# A nanobody against a SpoOB alpha-helical domain protein

Our target is a SpoOB alpha-helical domain-containing protein from Bacillales, and the sequence may cover just one domain of it.

The target: MKPNKLTVPEALRLANHDFLNRLQMIMMYNELGKQEQCQAYITKAVNEMQVVSAVNRAGTPVLAEWLLTVGWRYNEFAVALTSTVTGTATVAETAIVAYVEACIAAIAKQVDVYCEQYITLDYTVEPANVTLAMRVTGQWQTPIQLTEKNERFTVNIKASTTTMLDLCITAKQGVK

The site is almost entirely helical, with methionines and tyrosines set among polar and charged side chains. We bring to it a nanobody of 112 residues, numbered sequentially along the chain rather than by an antibody convention.

The starting nanobody: EVQLVESGGGLVQAGGSLRLSCVASGITDSLNFMAWYRQPPGNERDWVATINSSEKIYADSVKGRFTVSRDNAKNTLYLQMNSLEPEDTATYYCWDFLRRIWGQGTLVTVSS

The two are predicted to dock like this:
Amino acid sequence: MKPNKLTVPEALRLANHDFLNRLQMIMMYNELGKQEQCQAYITKAVNEMQVVSAVNRAGTPVLAEWLLTVGWRYNEFAVALTSTVTGTATVAETAIVAYVEACIAAIAKQVDVYCEQYITLDYTVEPANVTLAMRVTGQWQTPIQLTEKNERFTVNIKASTTTMLDLCITAKQGVK
Amino acid sequence: EVQLVESGGGLVQAGGSLRLSCVASGITDSLNFMAWYRQPPGNERDWVATINSSEKIYADSVKGRFTVSRDNAKNTLYLQMNSLEPEDTATYYCWDFLRRIWGQGTLVTVSS
């Protein structure tokens, strides 16, 4: 795999592409005369864009970059990101990113290309609580190998099957 | 001139599967914003699914049973239809939102 880093022009192109796609969906719902679905779609889109601001306020730029770009780097997955940020975090960002990146990369190698795959991410930053919940659904051949040991964060694995990986990372505040 | 041609329709028993294709000709760029519609006998044309570069969206009546996909190398849009029901009986059309053109349609008949 190539390095995960995007240049600024590439990131701007991808963000603009995402914005265009949202406008296309609004145009579709308008053409279908589906006013309620159109309003719901706009509300959803606004909320998703506000998540970008929330994630960037957390004081975790390495995690923020990963959360905001993983969907561009892995076109096998549809990614949904939610976030609650009421404080800032000092956590082992690089180790956390390495862990979740390894999970996604391992699943991506074995996904069934004829099935849809999804990643949902929820990043919560409160004064006493920093968590990243990740759920991956789809179809792959074998459950991926996971490690639970890390001095700087804990991993609670709720499910690991051929159709679902569901885990929650709890990071220690003040620990790089 | 861009033309859309659907194929893959036919007669199938309830519970069966079909895969529809929509081949585009005369294209100088990708199929970026496409949909499937269907017209049941004696009824208006109903939206089934939409695909753009980032999203796939389905009508509630087909969600979980139908999958839209695209092969840009072949300029082809697909609709995989599983767990077919008699209510899915219709002529299926592909639609290009940006160019505002319809295909000719392909008939799907689902028997009890």

Every structure here is computed, and every change in binding is a prediction, not a measurement. Each new design is built on the best so far, which we call the working design, and compared with it. At the outset, the nanobody has no reliable placement on the target.

## The CDR1 and CDR2 loops

We begin in the binder's CDR1, with tyrosine in place of Phe33. Predicted affinity falls. The replacement adds just a hydroxyl to the ring, but neither version docks convincingly, so we have no contacts to explain the drop. Phe33 stays.

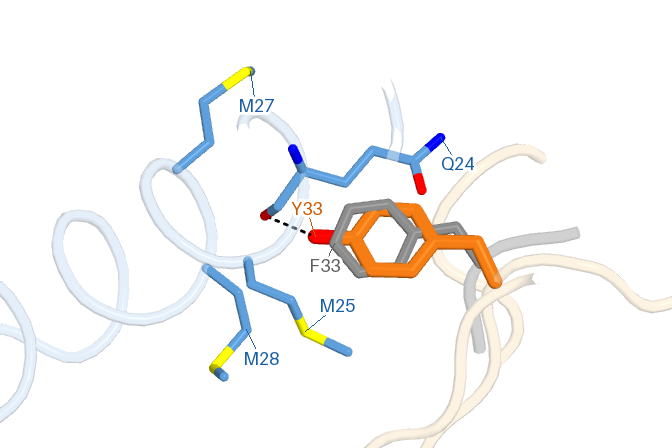
Tyrosine in place of Phe33 near the target's Gln24, Met25, Met27 and Met28, with the old side chain gray, the new one orange and target residues blue. Only one of the repeated predictions is pictured each time, with dashes for its possible hydrogen bonds; the text counts only contacts that most of the models share.

Over in CDR2, we put tyrosine in place of Asn52, and the nanobody is predicted to bind more weakly. A small amide has become a large ring. With the placement still uncertain, we cannot say why that matters, and we keep the asparagine.

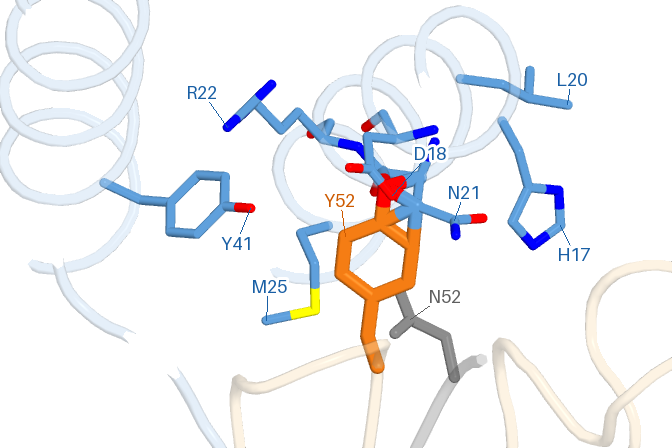
Tyrosine in place of Asn52, with target residues including His17, Asn21, Arg22 and Met25.

Two positions along, arginine in place of Ser54 is predicted to strengthen binding. The nanobody now settles into a definite position. Arg54 lies against the target's Asn21 and Arg22 and forms a salt bridge with its Glu48. Sitting so near Arg22 brings two positive charges together, but the long reach to the glutamate seems to outweigh that cost. This becomes the working design.

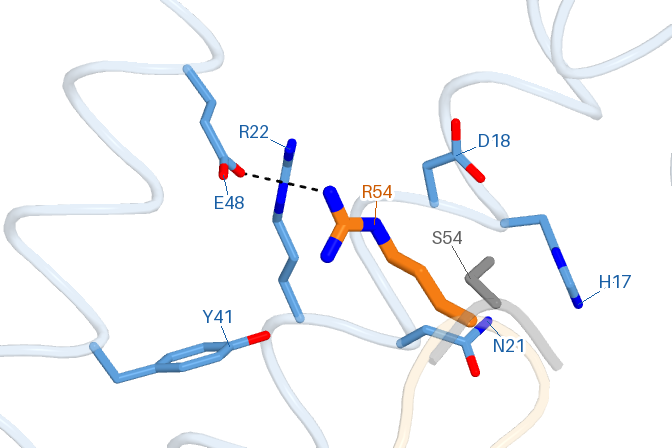
Arginine in place of Ser54, with the target's Asn21, Arg22 and Glu48 among the residues drawn.

## Around Met25, Met28 and His17

With glutamine in place of the binder's Thr50, also in CDR2, predicted affinity falls sharply. The threonine rests against the target's Met25 and Met28, whereas the glutamine version has no dependable placement at all. A longer polar side chain may simply not fit beside those methionines.

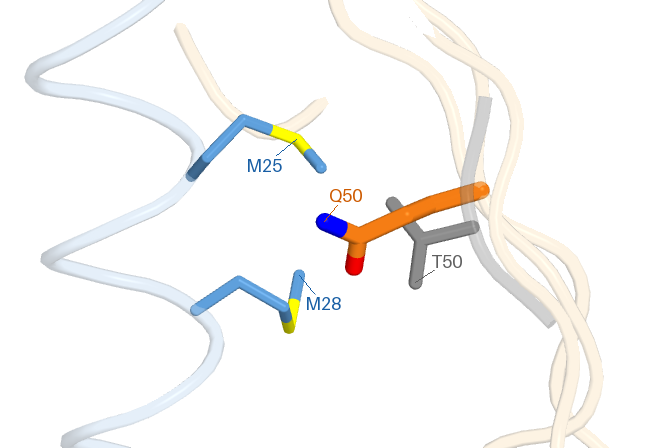
Glutamine in place of Thr50, beside the target's Met25 and Met28.

What about isoleucine in place of Thr50? This design is predicted to bind much more weakly, and again the docking becomes uncertain. A hydrophobic side chain would ordinarily suit methionine neighbors, so perhaps the extra bulk, or the missing hydroxyl, counts for more. Thr50 stays.

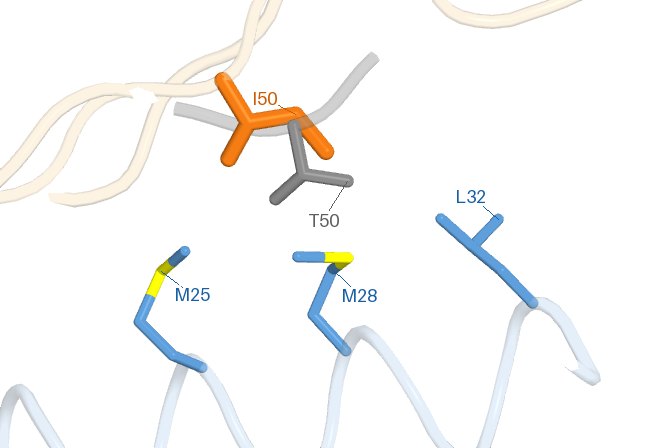
Isoleucine in place of Thr50, with the target's Met25, Met28 and Leu32.

Next we take aspartate in place of Ser53, in the same loop, and predicted affinity rises. The serine offers only a backbone hydrogen bond to the target's Asn21. Aspartate keeps that bond, and it also touches His17 and hydrogen-bonds to it. A carboxylate is a natural partner for histidine, which plausibly explains the gain. Asp53 joins Arg54 in the working design.

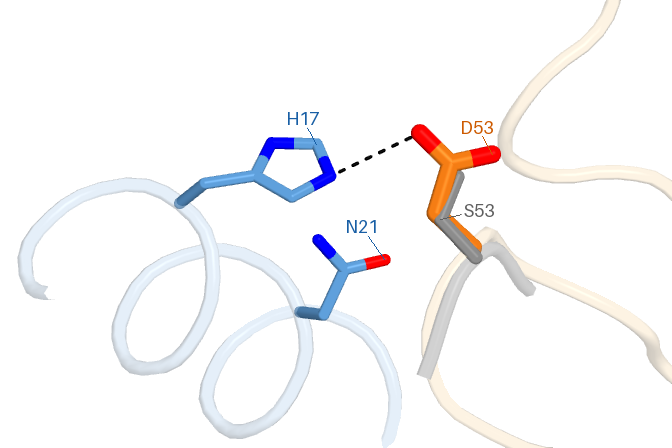
Aspartate in place of Ser53, next to the target's His17 and Asn21.

Tyrosine in place of Thr50 is predicted to weaken binding greatly. The threonine's fit against Met25 and Met28 gives way to a complex with no settled arrangement. Three larger side chains of quite different chemistry have now lost out here, which suggests that space is tight. We keep the threonine.

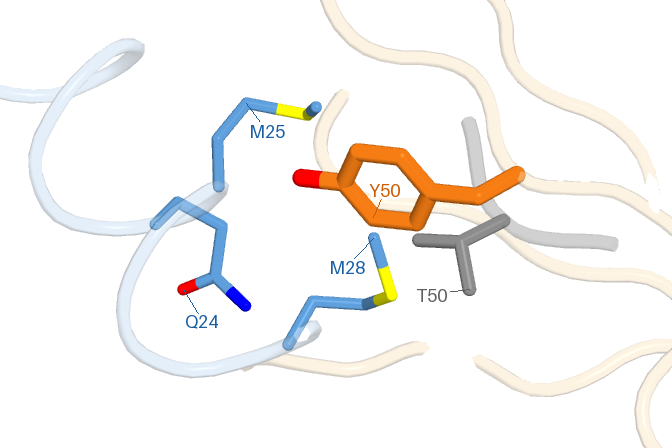
Tyrosine in place of Thr50, with the target's Gln24, Met25 and Met28.

## From Gln24 to Leu32

Now we make two replacements together: threonine in place of Lys56 in CDR2, and tryptophan in place of Phe97 in CDR3. The nanobody is predicted to bind more tightly. Position 56 makes no lasting contact with the target in either form. At position 97, phenylalanine touches only the target's Met28, while the broader tryptophan ring also covers Glu31 and Leu32. That added surface is an appealing explanation, but neither replacement is tested alone, so the credit is shared. Both enter the working design.

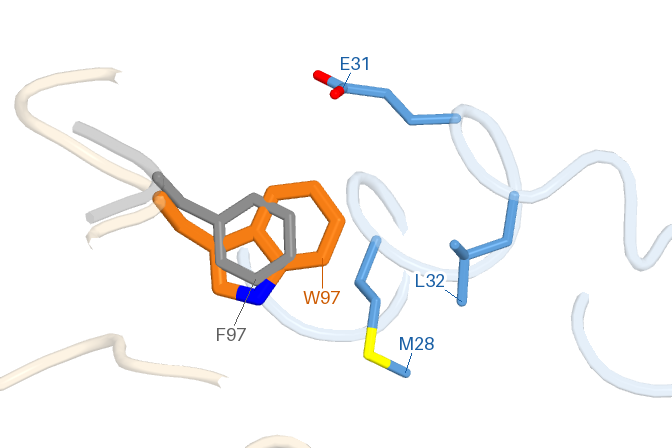
Tryptophan in place of Phe97, with the target's Met28, Glu31 and Leu32.

Pair tyrosine in place of Phe33 with glycine in place of Trp97, and predicted affinity falls. Phe33 sits against the target's Gln24, Met27 and Met28. Tyrosine stays on Gln24 and hydrogen-bonds to its backbone, but leaves both methionines. Glycine, having no side chain, gives up all of the tryptophan's contacts. Either loss could matter, and we adopt neither replacement.

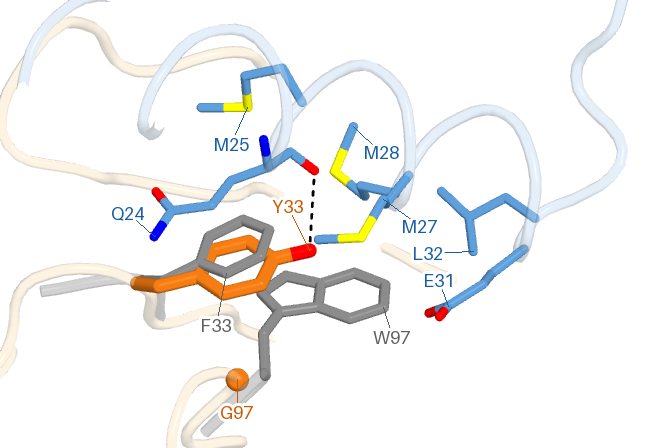
Tyrosine in place of Phe33 and glycine in place of Trp97, with target residues including Gln24, Met27, Met28, Glu31 and Leu32.

On its own, glutamine in place of Phe33 is predicted to weaken binding severely. It too hydrogen-bonds to the backbone of Gln24 and loses Met27 and Met28. The binder's Trp97 picks up Met27, but its Asn52 loses hydrogen bonds to the target's Asn21 and Gln24, and Asp53 loses its backbone bond to Asn21. The phenyl ring therefore seems both to cover the methionines and to help hold CDR2 in position, and it stays.

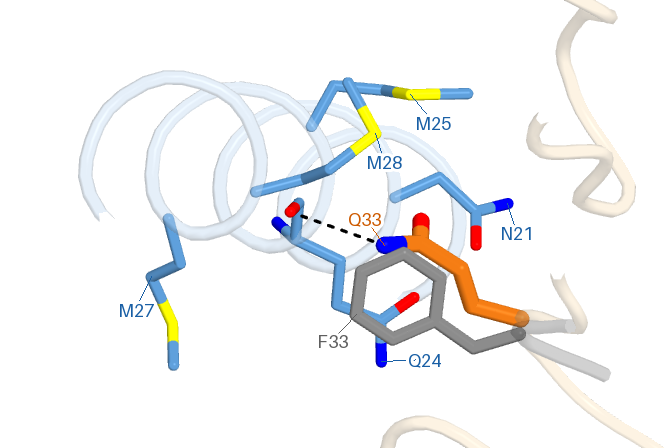
Glutamine in place of Phe33, with the target's Asn21, Gln24, Met25, Met27 and Met28.

In CDR3, histidine in place of Arg100 leaves predicted affinity essentially unchanged. The arginine forms a salt bridge with the target's Glu31, and the shorter histidine has no steady partner. Perhaps that bridge is worth little because water competes for both charges. With nothing gained, we keep Arg100.

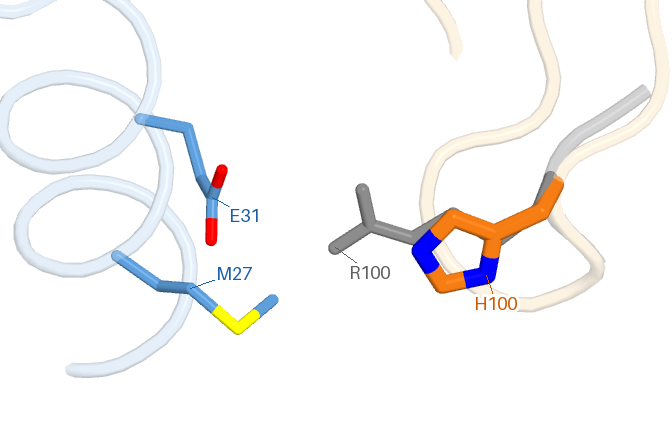
Histidine in place of Arg100, near the target's Met27 and Glu31.

## Along the helix from Asn21 to Tyr29

Back in CDR2, we combine phenylalanine in place of Ile51 with tryptophan in place of Asn52. Predicted affinity falls steeply, and the nanobody no longer has a reliable placement. Ile51 only grazes the target's Met25. Asn52, though, hydrogen-bonds to Gln24 and to both the backbone and side chain of Asn21, while nestling against Asn21 and Met25. A bulky indole is unlikely to reproduce that network, although Phe51 may also disturb the loop. We set both aside.

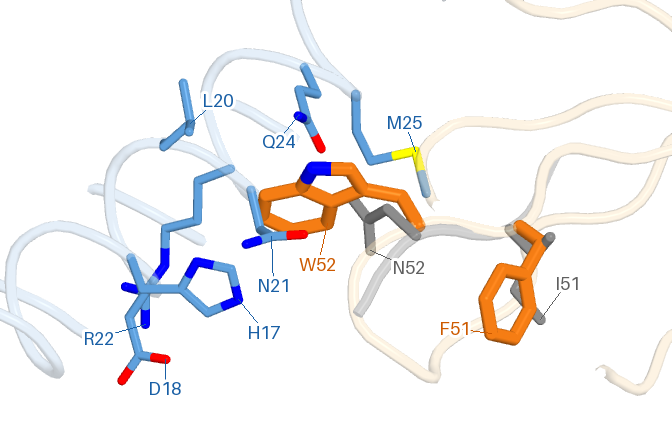
Phenylalanine in place of Ile51 and tryptophan in place of Asn52, laid onto the working design's pose near the target's Asn21, Gln24 and Met25.

With glycine in place of Ser30 in CDR1 and valine in place of Ile57 in CDR2, predicted affinity holds about level. Position 30 has no regular contact either way. Ile57 touches the target's Met25, Met28, Tyr29 and Tyr41, and the shorter valine keeps only the methionines. The binder's Thr50 also slips off Met25. These losses appear to cost little, and the working design stands.

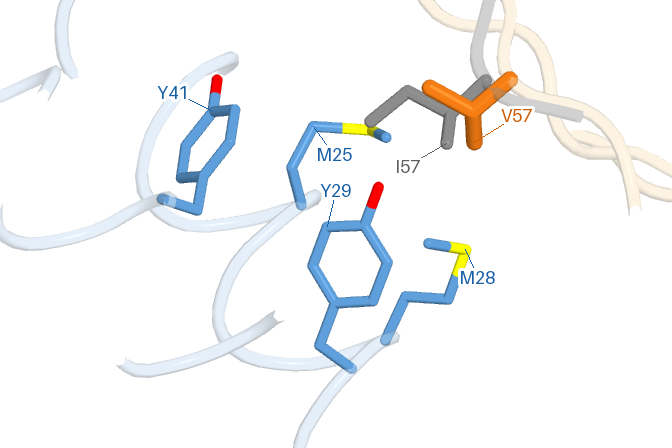
Valine in place of Ile57, with the target's Met25, Met28, Tyr29 and Tyr41.

Threonine in place of Phe33 gives a design predicted to bind far more weakly. Threonine hydrogen-bonds to the target's Gln24 through both its backbone and its side chain, but reaches neither Met27 nor Met28. Elsewhere on the binder, Thr50 leaves Met25, Asn52 loses its bond to Gln24, and Trp97 leaves Leu32. As with glutamine, new hydrogen bonds seem poor compensation for the ring's hydrophobic packing. Phe33 remains.

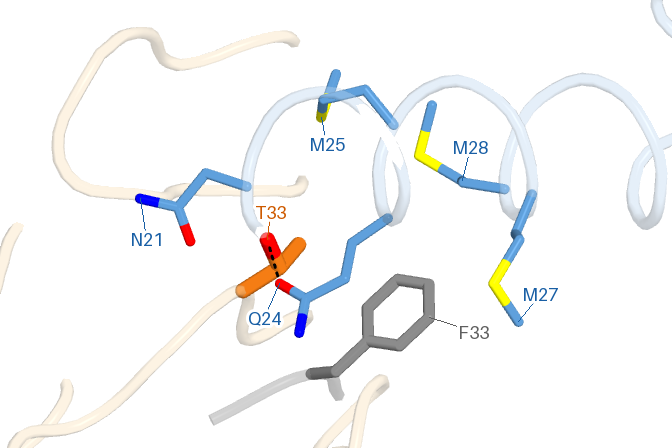
Threonine in place of Phe33, with the target's Asn21, Gln24, Met25, Met27 and Met28.

Tyrosine in place of Phe33, this time with proline in place of Ile57, is predicted to weaken binding drastically. The tyrosine leaves Met27 and Met28 for the target's His17, Leu20 and Asn21, staying on Gln24 and hydrogen-bonding to it and to His17. Proline keeps the methionines that Ile57 touches but loses the tyrosines.

The whole nanobody appears to shift: its Asn32 meets His17 and its Trp97 meets Leu23 and Gln24, while Trp47 leaves Lys34, Thr50 leaves Met25, and Asn52 loses a hydrogen bond to Asn21. New contacts need not mean a better fit. We cannot divide the blame, and we keep neither replacement.

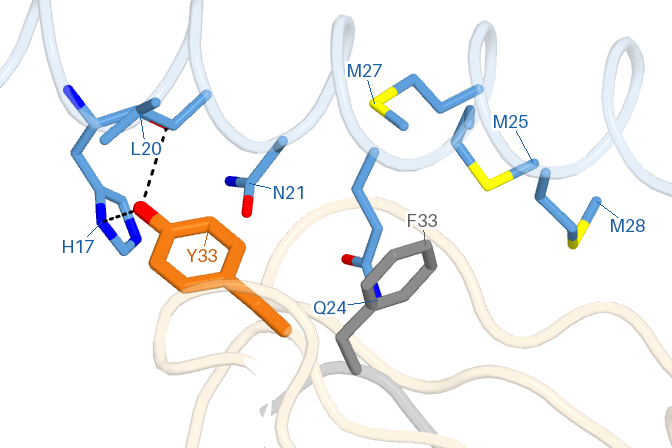
Tyrosine in place of Phe33, with target residues including His17, Leu20, Asn21, Gln24, Met27 and Met28.

Glutamate in place of Ile57 has little effect on predicted affinity. It lies against the target's Met28 and Tyr29 but gives up Met25 and Tyr41, and the binder's Thr50 and Asn52 also lose touch with Met25. Taken with the valine design, this suggests a fairly forgiving position, perhaps open enough for a charge to reach water. We stay with isoleucine.

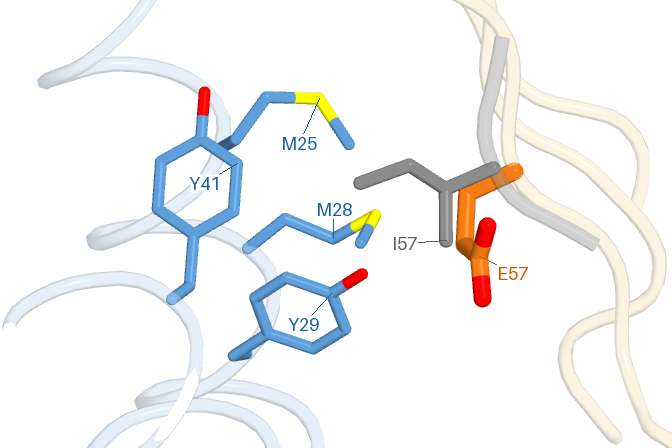
Glutamate in place of Ile57, with the target's Met25, Met28, Tyr29 and Tyr41.

Now we swap an amide and an acid within CDR2, with aspartate in place of Asn52 and glutamine in place of Glu55. Predicted affinity falls a long way. Asp52 only brushes Asn21 and Met25, and the asparagine's hydrogen bonds are gone, possibly because a carboxylate cannot donate them. Glu55 rests on Met25 and Tyr41 and hydrogen-bonds to that tyrosine, whereas glutamine hardly reaches either. The binder's Phe33, Trp47 and Thr50 each lose a methionine contact too. Similar shape does not seem to be enough, though we cannot separate the two replacements. Both are dropped.

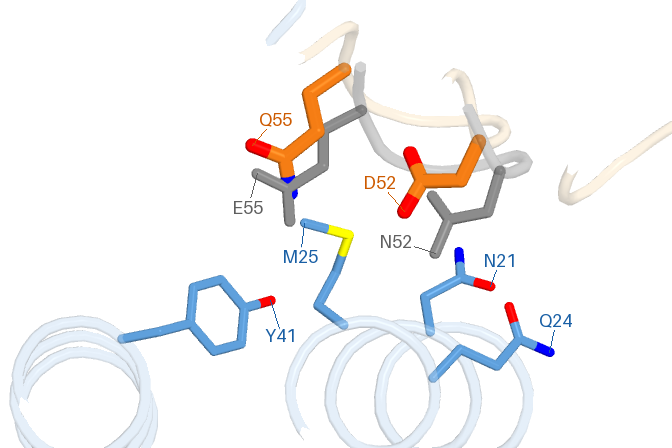
Aspartate in place of Asn52 and glutamine in place of Glu55, with the target's Asn21, Gln24, Met25 and Tyr41.

We return to isoleucine in place of Thr50, now on a working design that also carries Asp53, Thr56 and Trp97. It is predicted to bind more weakly, though less dramatically than before, and this time it docks. Isoleucine touches the target's Met28 but not Met25. The binder's Asn32 and Trp97 gain hydrogen bonds to Gln24 and Glu31 respectively, but Trp47 comes off Met28 and Asn52 off Met25. Even a modest increase in size seems to unsettle the neighbors, so threonine stays.

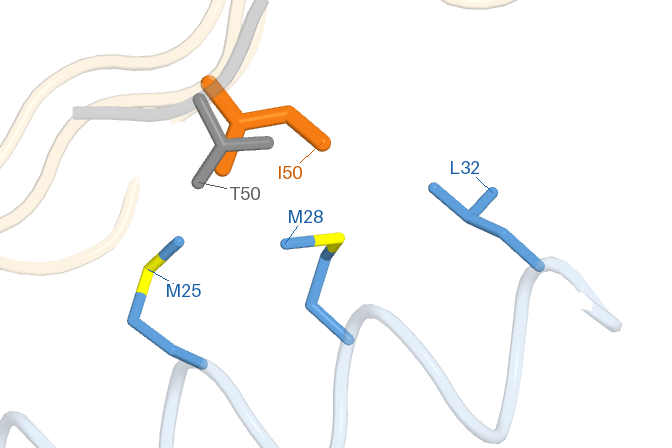
Isoleucine in place of Thr50, beside the target's Met25, Met28 and Leu32.

## The whole interface

The best design overall carries aspartate in place of Ser53, arginine in place of Ser54, threonine in place of Lys56 and tryptophan in place of Phe97. It is predicted to bind far more tightly than the starting nanobody, with moderate confidence in the modelled interface.

Its sequence: EVQLVESGGGLVQAGGSLRLSCVASGITDSLNFMAWYRQPPGNERDWVATINDRETIYADSVKGRFTVSRDNAKNTLYLQMNSLEPEDTATYYCWDWLRRIWGQGTLVTVSS

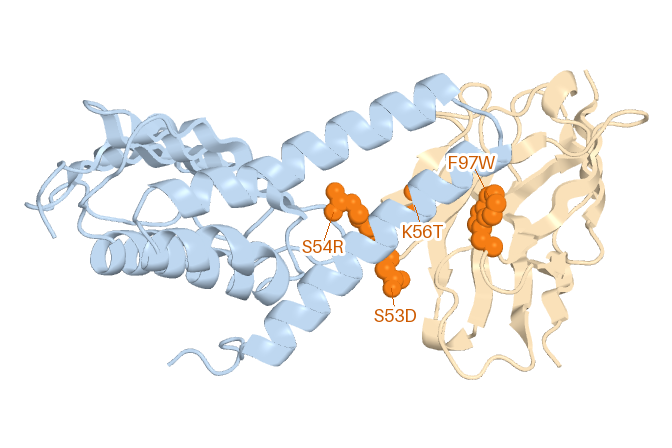
The whole final complex, with the target pale blue, the binder pale orange and the side chains that differ from the start as orange spheres.

So what does this target want? The predictions favor close, largely hydrophobic cover over its Met25, Met27, Met28 and Leu32. On the binder, that means phenylalanine at 33 and a compact threonine at 50, alongside framework Trp47. Tryptophan at 97 extends that cover, although its gain comes paired with Thr56.

Beside this patch, the predictions favor well-matched polar groups in CDR2: asparagine at 52 for the target's Asn21 and Gln24, aspartate at 53 for His17, and arginine at 54 for Glu48. Glu55 supplies a hydrogen bond to Tyr41, though its value is never isolated. Positions 57 and 100 look more tolerant, accepting glutamate and histidine respectively with little predicted change.

The things to avoid are a larger side chain at 50, a bulky ring at 52, and the swap of amide and acid at 52 and 55. At 33, the predictions argue against any polar replacement that trades the methionines for a hydrogen bond.